# Minibinder mutants against a fungal malonyltransferase

The target was [acyl-carrier-protein] S-malonyltransferase from Fungi incertae sedis.

Target sequence: MGKDLYDAYPVARQVVDEADEALQGTLKHVMFEGSQEDLTRTENAQPAILTTSIAMLRVLESERGFKVEESCKYALGHSLGEYSALVATKAVGLQDAVKLVRLRGEAMTEAVTNKATAMSALVVRPGKLEALVKAVDEIKATLPGGELAEIANVNSSFQVVISGTVRGVDHASRVLQAQKIAARAVDLPVSAPFHCSLMQSAADAMKEALKDIQFKKPTIDVISNVTARPITKIEDISDLLVRQVTGAVQWHTSIGYLRDQQNVHDYISFGPGKVLANLLRKEYPLDFVKTVTTAEDIQQWTL

Starting minibinder: STDYRAMSREELEAAADDKLESLRRGEDVDENAKAAAQIFDAMLNHGPEGLQNALHLVHDMYALGPDYYMKFLDAQEEL

All structures and binding effects were predicted by computation; none was measured experimentally.

## Helix 3 of the binder

The first mutant, H59A, was predicted to be strongly stabilizing for binding. The binder's His59 had rested against the target's Phe158, Leu279 and Lys282, and alanine gave up only Leu279. Nearby, binder Tyr62 traded its hydrogen bond to target Ser157 for packing against Ser157 and Glu283, while binder Arg24 came close to the like-charged target Lys282. The histidine ring had probably crowded the site, and a methyl group let the helix settle. This mutant became the best design so far.

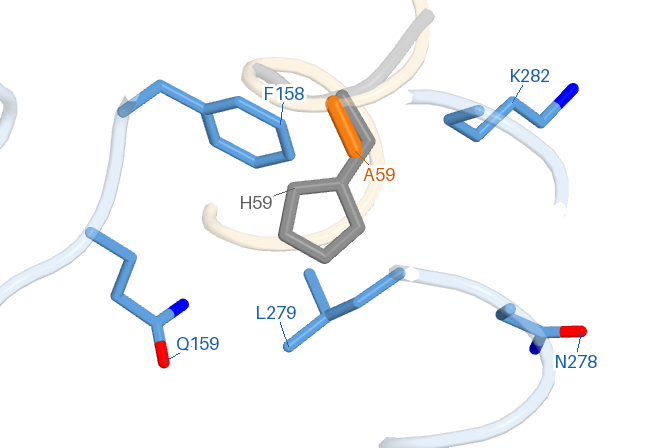
H59A, with the old side chain in gray, the new one in orange, and target residues including Phe158, Leu279 and Lys282 in blue. These views use one predicted model apiece and draw its polar contacts as dashes; some don't hold up in repeat predictions, and the text doesn't count them.

Predicted binding after L51M was on par with that of the best design so far. Leu51 had touched the target's Val186 and Leu188, whereas methionine reached Val186 and Pro189. Binder Leu55 also met Val186, but binder Tyr69 left target Phe158. One hydrophobic arrangement apparently served as well as the other, and leucine stayed.

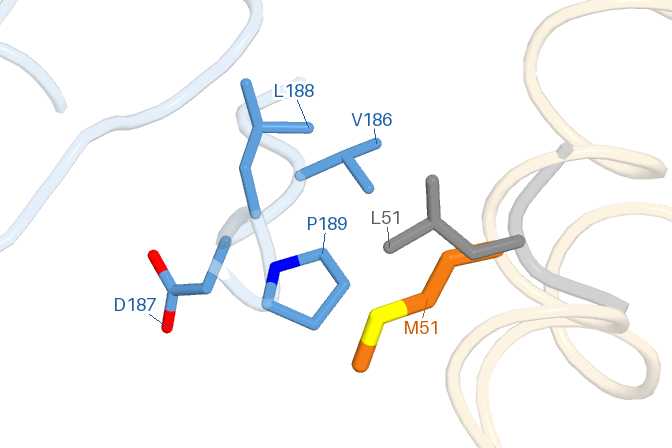
L51M beside target Val186, Leu188 and Pro189.

The computed effect of A59Y on binding was highly detrimental. Tyrosine restored the contact with target Leu279, and binder Tyr62 lost its packing against target Ser157 and Glu283. This resembled the histidine arrangement and supported the inference that a ring was too bulky here, even though it touched more of the target. Ala59 was kept.

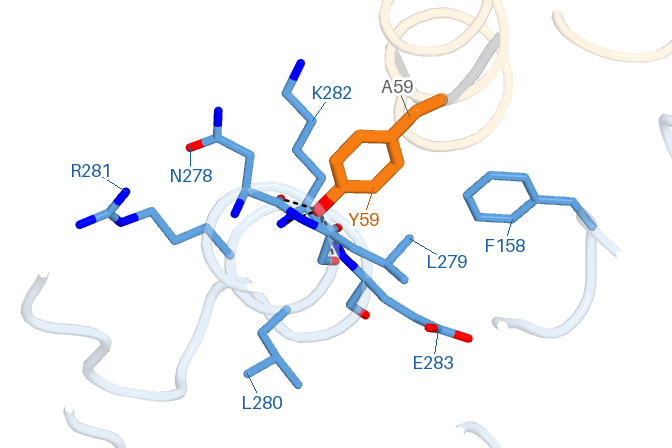
A59Y among target Phe158, Leu279, Lys282 and Glu283.

## Helices 4 and 2 and the target's arginines

With D74N in the sequence, predicted affinity was lower. Asp74, on binder helix 4, had formed a salt bridge with target Arg125, which asparagine only grazed. Because the two side chains are nearly the same size, the comparison pointed to the negative charge as the useful feature. The mutation was dropped.

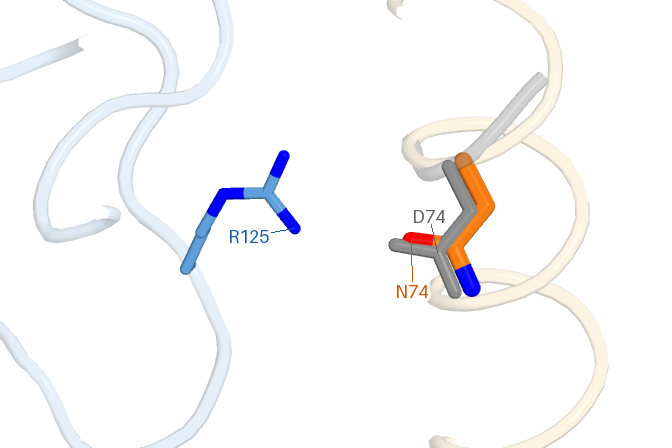
D74N and target Arg125.

After M70E, the binder was expected to bind more tightly. Met70, one helical turn from Asp74, had lain against target Pro126. Glutamate instead formed a salt bridge with target Arg125, which already paired with the binder's Asp74 and Glu77. Arginine's broad guanidinium group can engage several partners, which may explain why another acid helped. H59A/M70E became the best design so far.

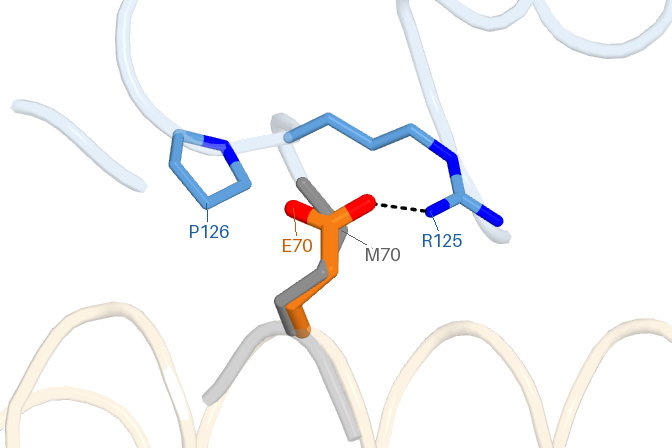
M70E beside target Arg125 and Pro126.

Engineering F40E into this binder made it a far looser partner in the predictions. Phe40, on helix 2, had packed against target Arg184. Glutamate kept that contact and added a salt bridge, while binder Leu55 lost touch with target Ala121. Since binder Asp41 already paired with Arg184, a neighboring acid may have offered too little to replace a broad aromatic surface and pay for shedding water. Phe40 remained.

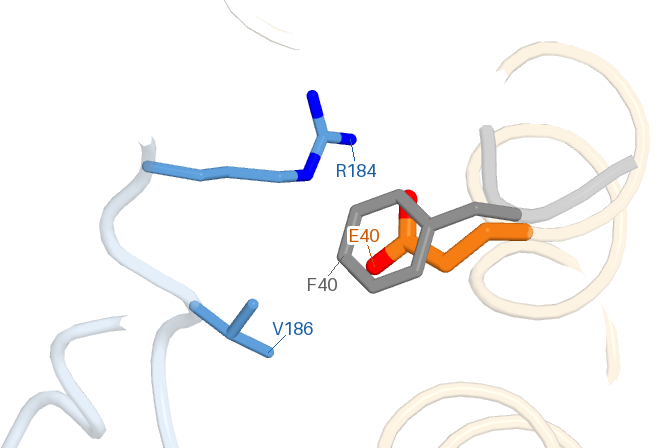
F40E beside target Arg184 and Val186.

## The surface from Pro126 to Lys282 on the target

The double mutant H56Y/Y62H was computed to be destabilizing for binding. On binder helix 3, Tyr56 kept the histidine's contact with target Asn278 and added Val275. His62 stayed against target Phe158 and hydrogen-bonded to Ser157, but lacked the tyrosine's packing against Ser157 and Glu283. Neither mutation was tested alone, so the loss could not be assigned, and both were discarded.

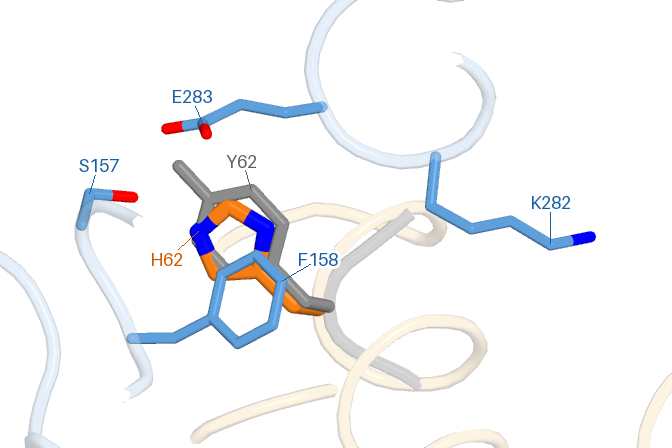
Y62H with target Ser157, Phe158, Lys282 and Glu283.

Modelled binding after A63W was worse than that of the best design so far. Ala63, on helix 3, had touched target Lys282, and tryptophan extended to Pro285 as well. The contacts alone did not explain the decline, although a large, rigid indole may have fitted awkwardly where a methyl group sufficed. Alanine was retained.

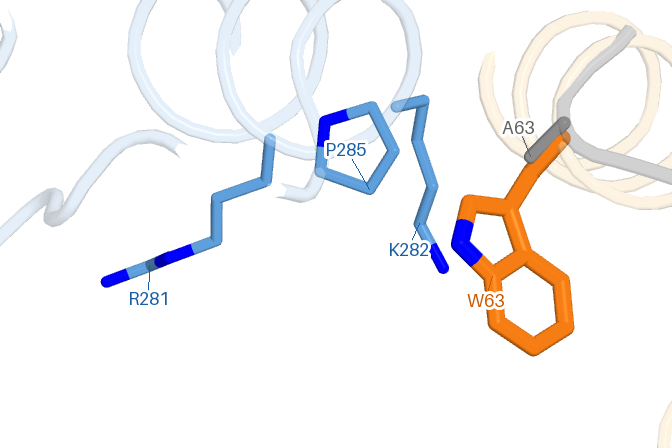
A63W near target Arg281, Lys282 and Pro285.

The predicted effect of E70W was severely detrimental. The salt bridge from Glu70 to target Arg125 disappeared, and tryptophan found no lasting partner. The binder shifted, separating its Asp41 from target Arg184 and its Ala59 from target Phe158. Binder Glu49 gained a hydrogen bond to the backbone of target Lys274, and binder Leu55 met target Val123 and Gln159, but these evidently did not compensate. Glu70 stayed.

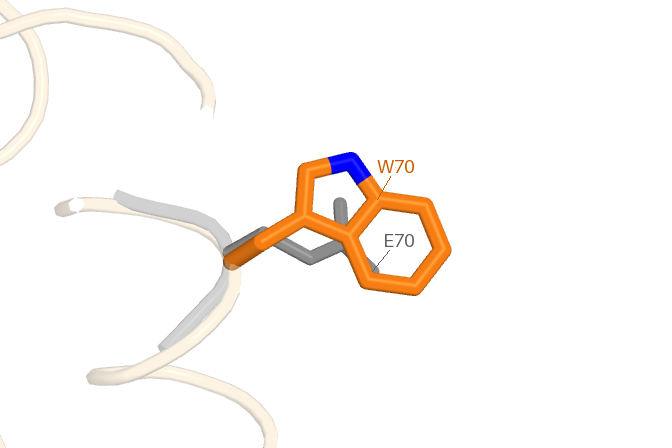
E70W, with the old binder superimposed on the new pose and no target residue near enough to draw.

Once H56D/Y62A was in the sequence, predicted affinity was essentially unchanged. Position 56 exchanged packing against target Asn278 for a backbone hydrogen bond with target Lys282. Ala62 held on to target Phe158 but lost Ser157 and Glu283. Binder Asp60 gained packing against Lys282 as binder Ala63 lost it and binder Arg24 moved away, and binder Pro66 met target Pro126. Gains and losses seemed to cancel, and the pair was not carried forward.

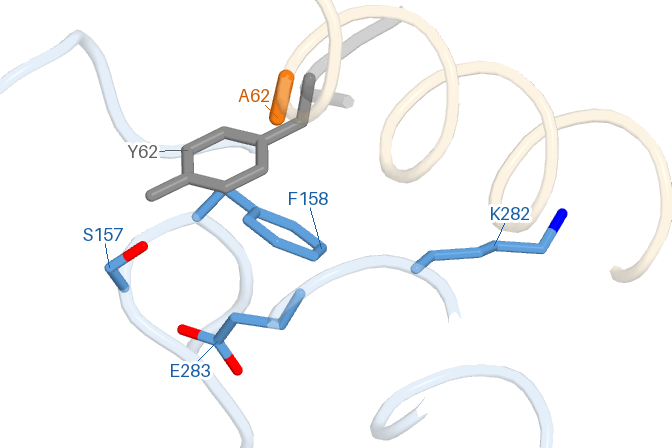
The Y62A mutation of H56D/Y62A, with target Ser157, Phe158, Lys282 and Glu283.

After A59K, the binder was expected to bind much more loosely. Lysine kept alanine's contact with target Phe158 but lost the one with Lys282. The binder moved on the target, and its Tyr62 left Ser157 and Phe158 for Pro126. Repulsion from Lys282 may have contributed, but size was the simpler explanation, since histidine, tyrosine and lysine all fared far worse than alanine. The mutation was rejected.

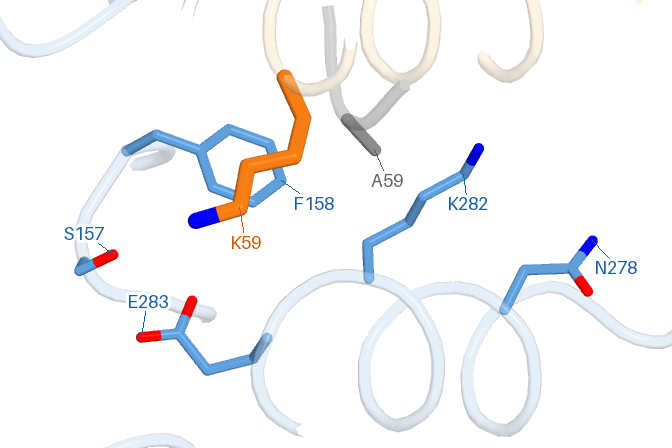
A59K among target Phe158, Asn278 and Lys282.

Introducing D74Y gave the target a far looser predicted partner. The salt bridge to target Arg125 was lost, and tyrosine made no consistent contact in its place. Both uncharged replacements had now fallen short of Asp74, again suggesting that its charge mattered, and aspartate was kept.

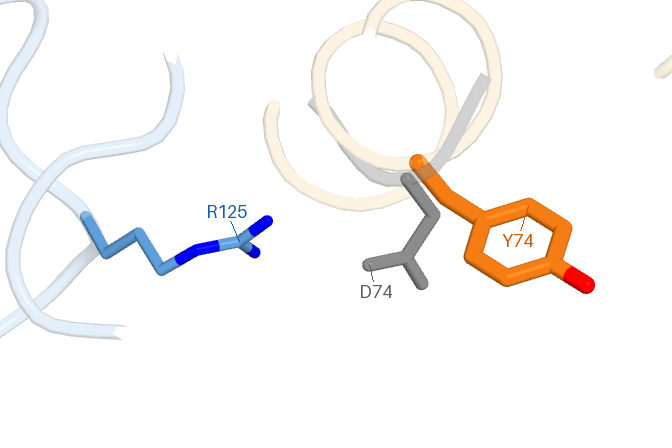
D74Y and target Arg125.

## The two ends of the helix 3 contact

Y62A on its own was predicted to destabilize binding. Alanine again touched target Phe158 without reaching Ser157 or Glu283. As before, binder Asp60 and Pro66 gained packing against target Lys282 and Pro126, respectively. Because H56D/Y62A had been neutral in the same background, H56D appeared to offset the loss of the ring, perhaps through its backbone hydrogen bond. Tyr62 was retained.

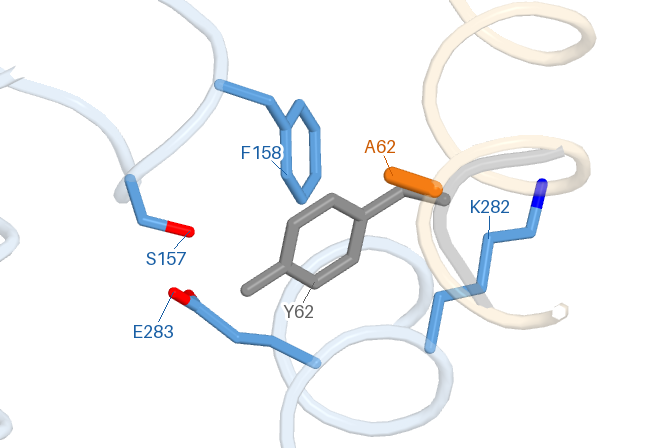
Y62A beside target Ser157, Phe158, Lys282 and Glu283.

Predicted binding after L51I/Q76L was better than that of the best design so far. Ile51 leaned on target Pro189, where leucine had touched Val186 and Leu188. On helix 4, Gln76 had only brushed target Ala183 and Arg184, and Leu76 merely skimmed Arg184. Elsewhere, binder Phe40 and Leu55 gained contact with target Val186, and binder Glu77 with target Ala183. The benefit may have come from closer seating across this patch, but neither mutation could be credited alone. Both were carried forward.

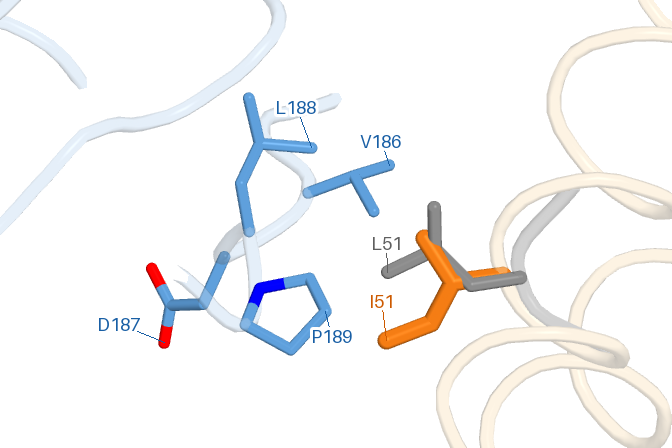
L51I beside target Val186, Leu188 and Pro189.

In this new background, the computed effect of Y62A was neutral. Alanine once more kept only target Phe158, and binder Pro66 again met target Pro126. These local changes resembled those of the earlier Y62A mutant and did not explain the different result. The value of the tyrosine apparently depended on the rest of the interface. With nothing gained, Tyr62 stayed.

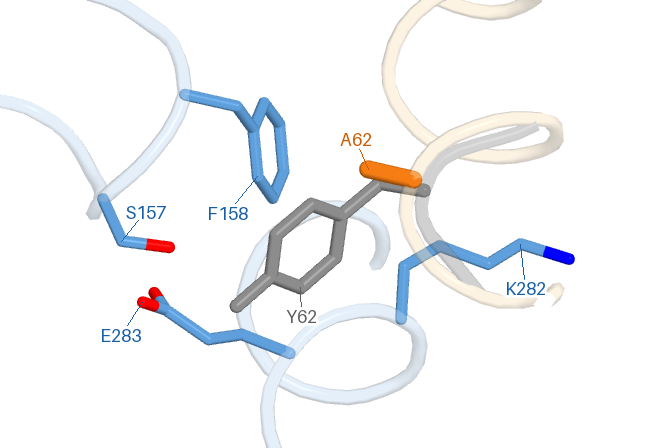
Y62A in the design carrying L51I/Q76L, with target Ser157, Phe158, Lys282 and Glu283.

## The whole interface

The best design overall carried L51I/H59A/M70E/Q76L and was predicted to bind far better than the starting minibinder.

Final sequence: STDYRAMSREELEAAADDKLESLRRGEDVDENAKAAAQIFDAMLNHGPEGIQNALHLVADMYALGPDYYEKFLDALEEL

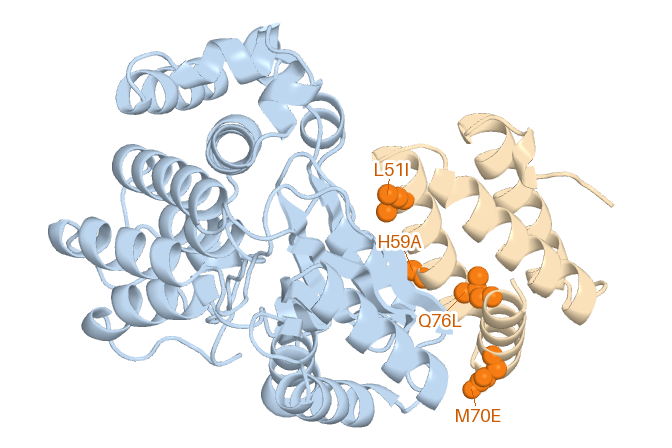
The final complex, with the target in pale blue, the binder in pale orange, and the side chains changed by L51I/H59A/M70E/Q76L as orange spheres.

The predictions favored acidic side chains on binder helix 4, with Glu70 and Asp74 facing target Arg125. On helix 3 they favored alanine at positions 59 and 63, next to target Lys282. Along the target's Arg184 to Pro189 stretch, they favored an aromatic Phe40 and a hydrophobic residue at binder position 51, best as isoleucine together with Leu76. Binder Tyr62 helped in one background but was dispensable in another. The binder's Asp41, Asp60 and Glu77 supplied further salt bridges, and its Tyr69 hydrogen-bonded to the backbone of target Val124, though none of these was mutated.

The changes to avoid, according to the predictions, were bulk at binder positions 59 and 63, loss of negative charge at 70 or 74, and trading the ring at 40 for an acid, even one that formed a salt bridge.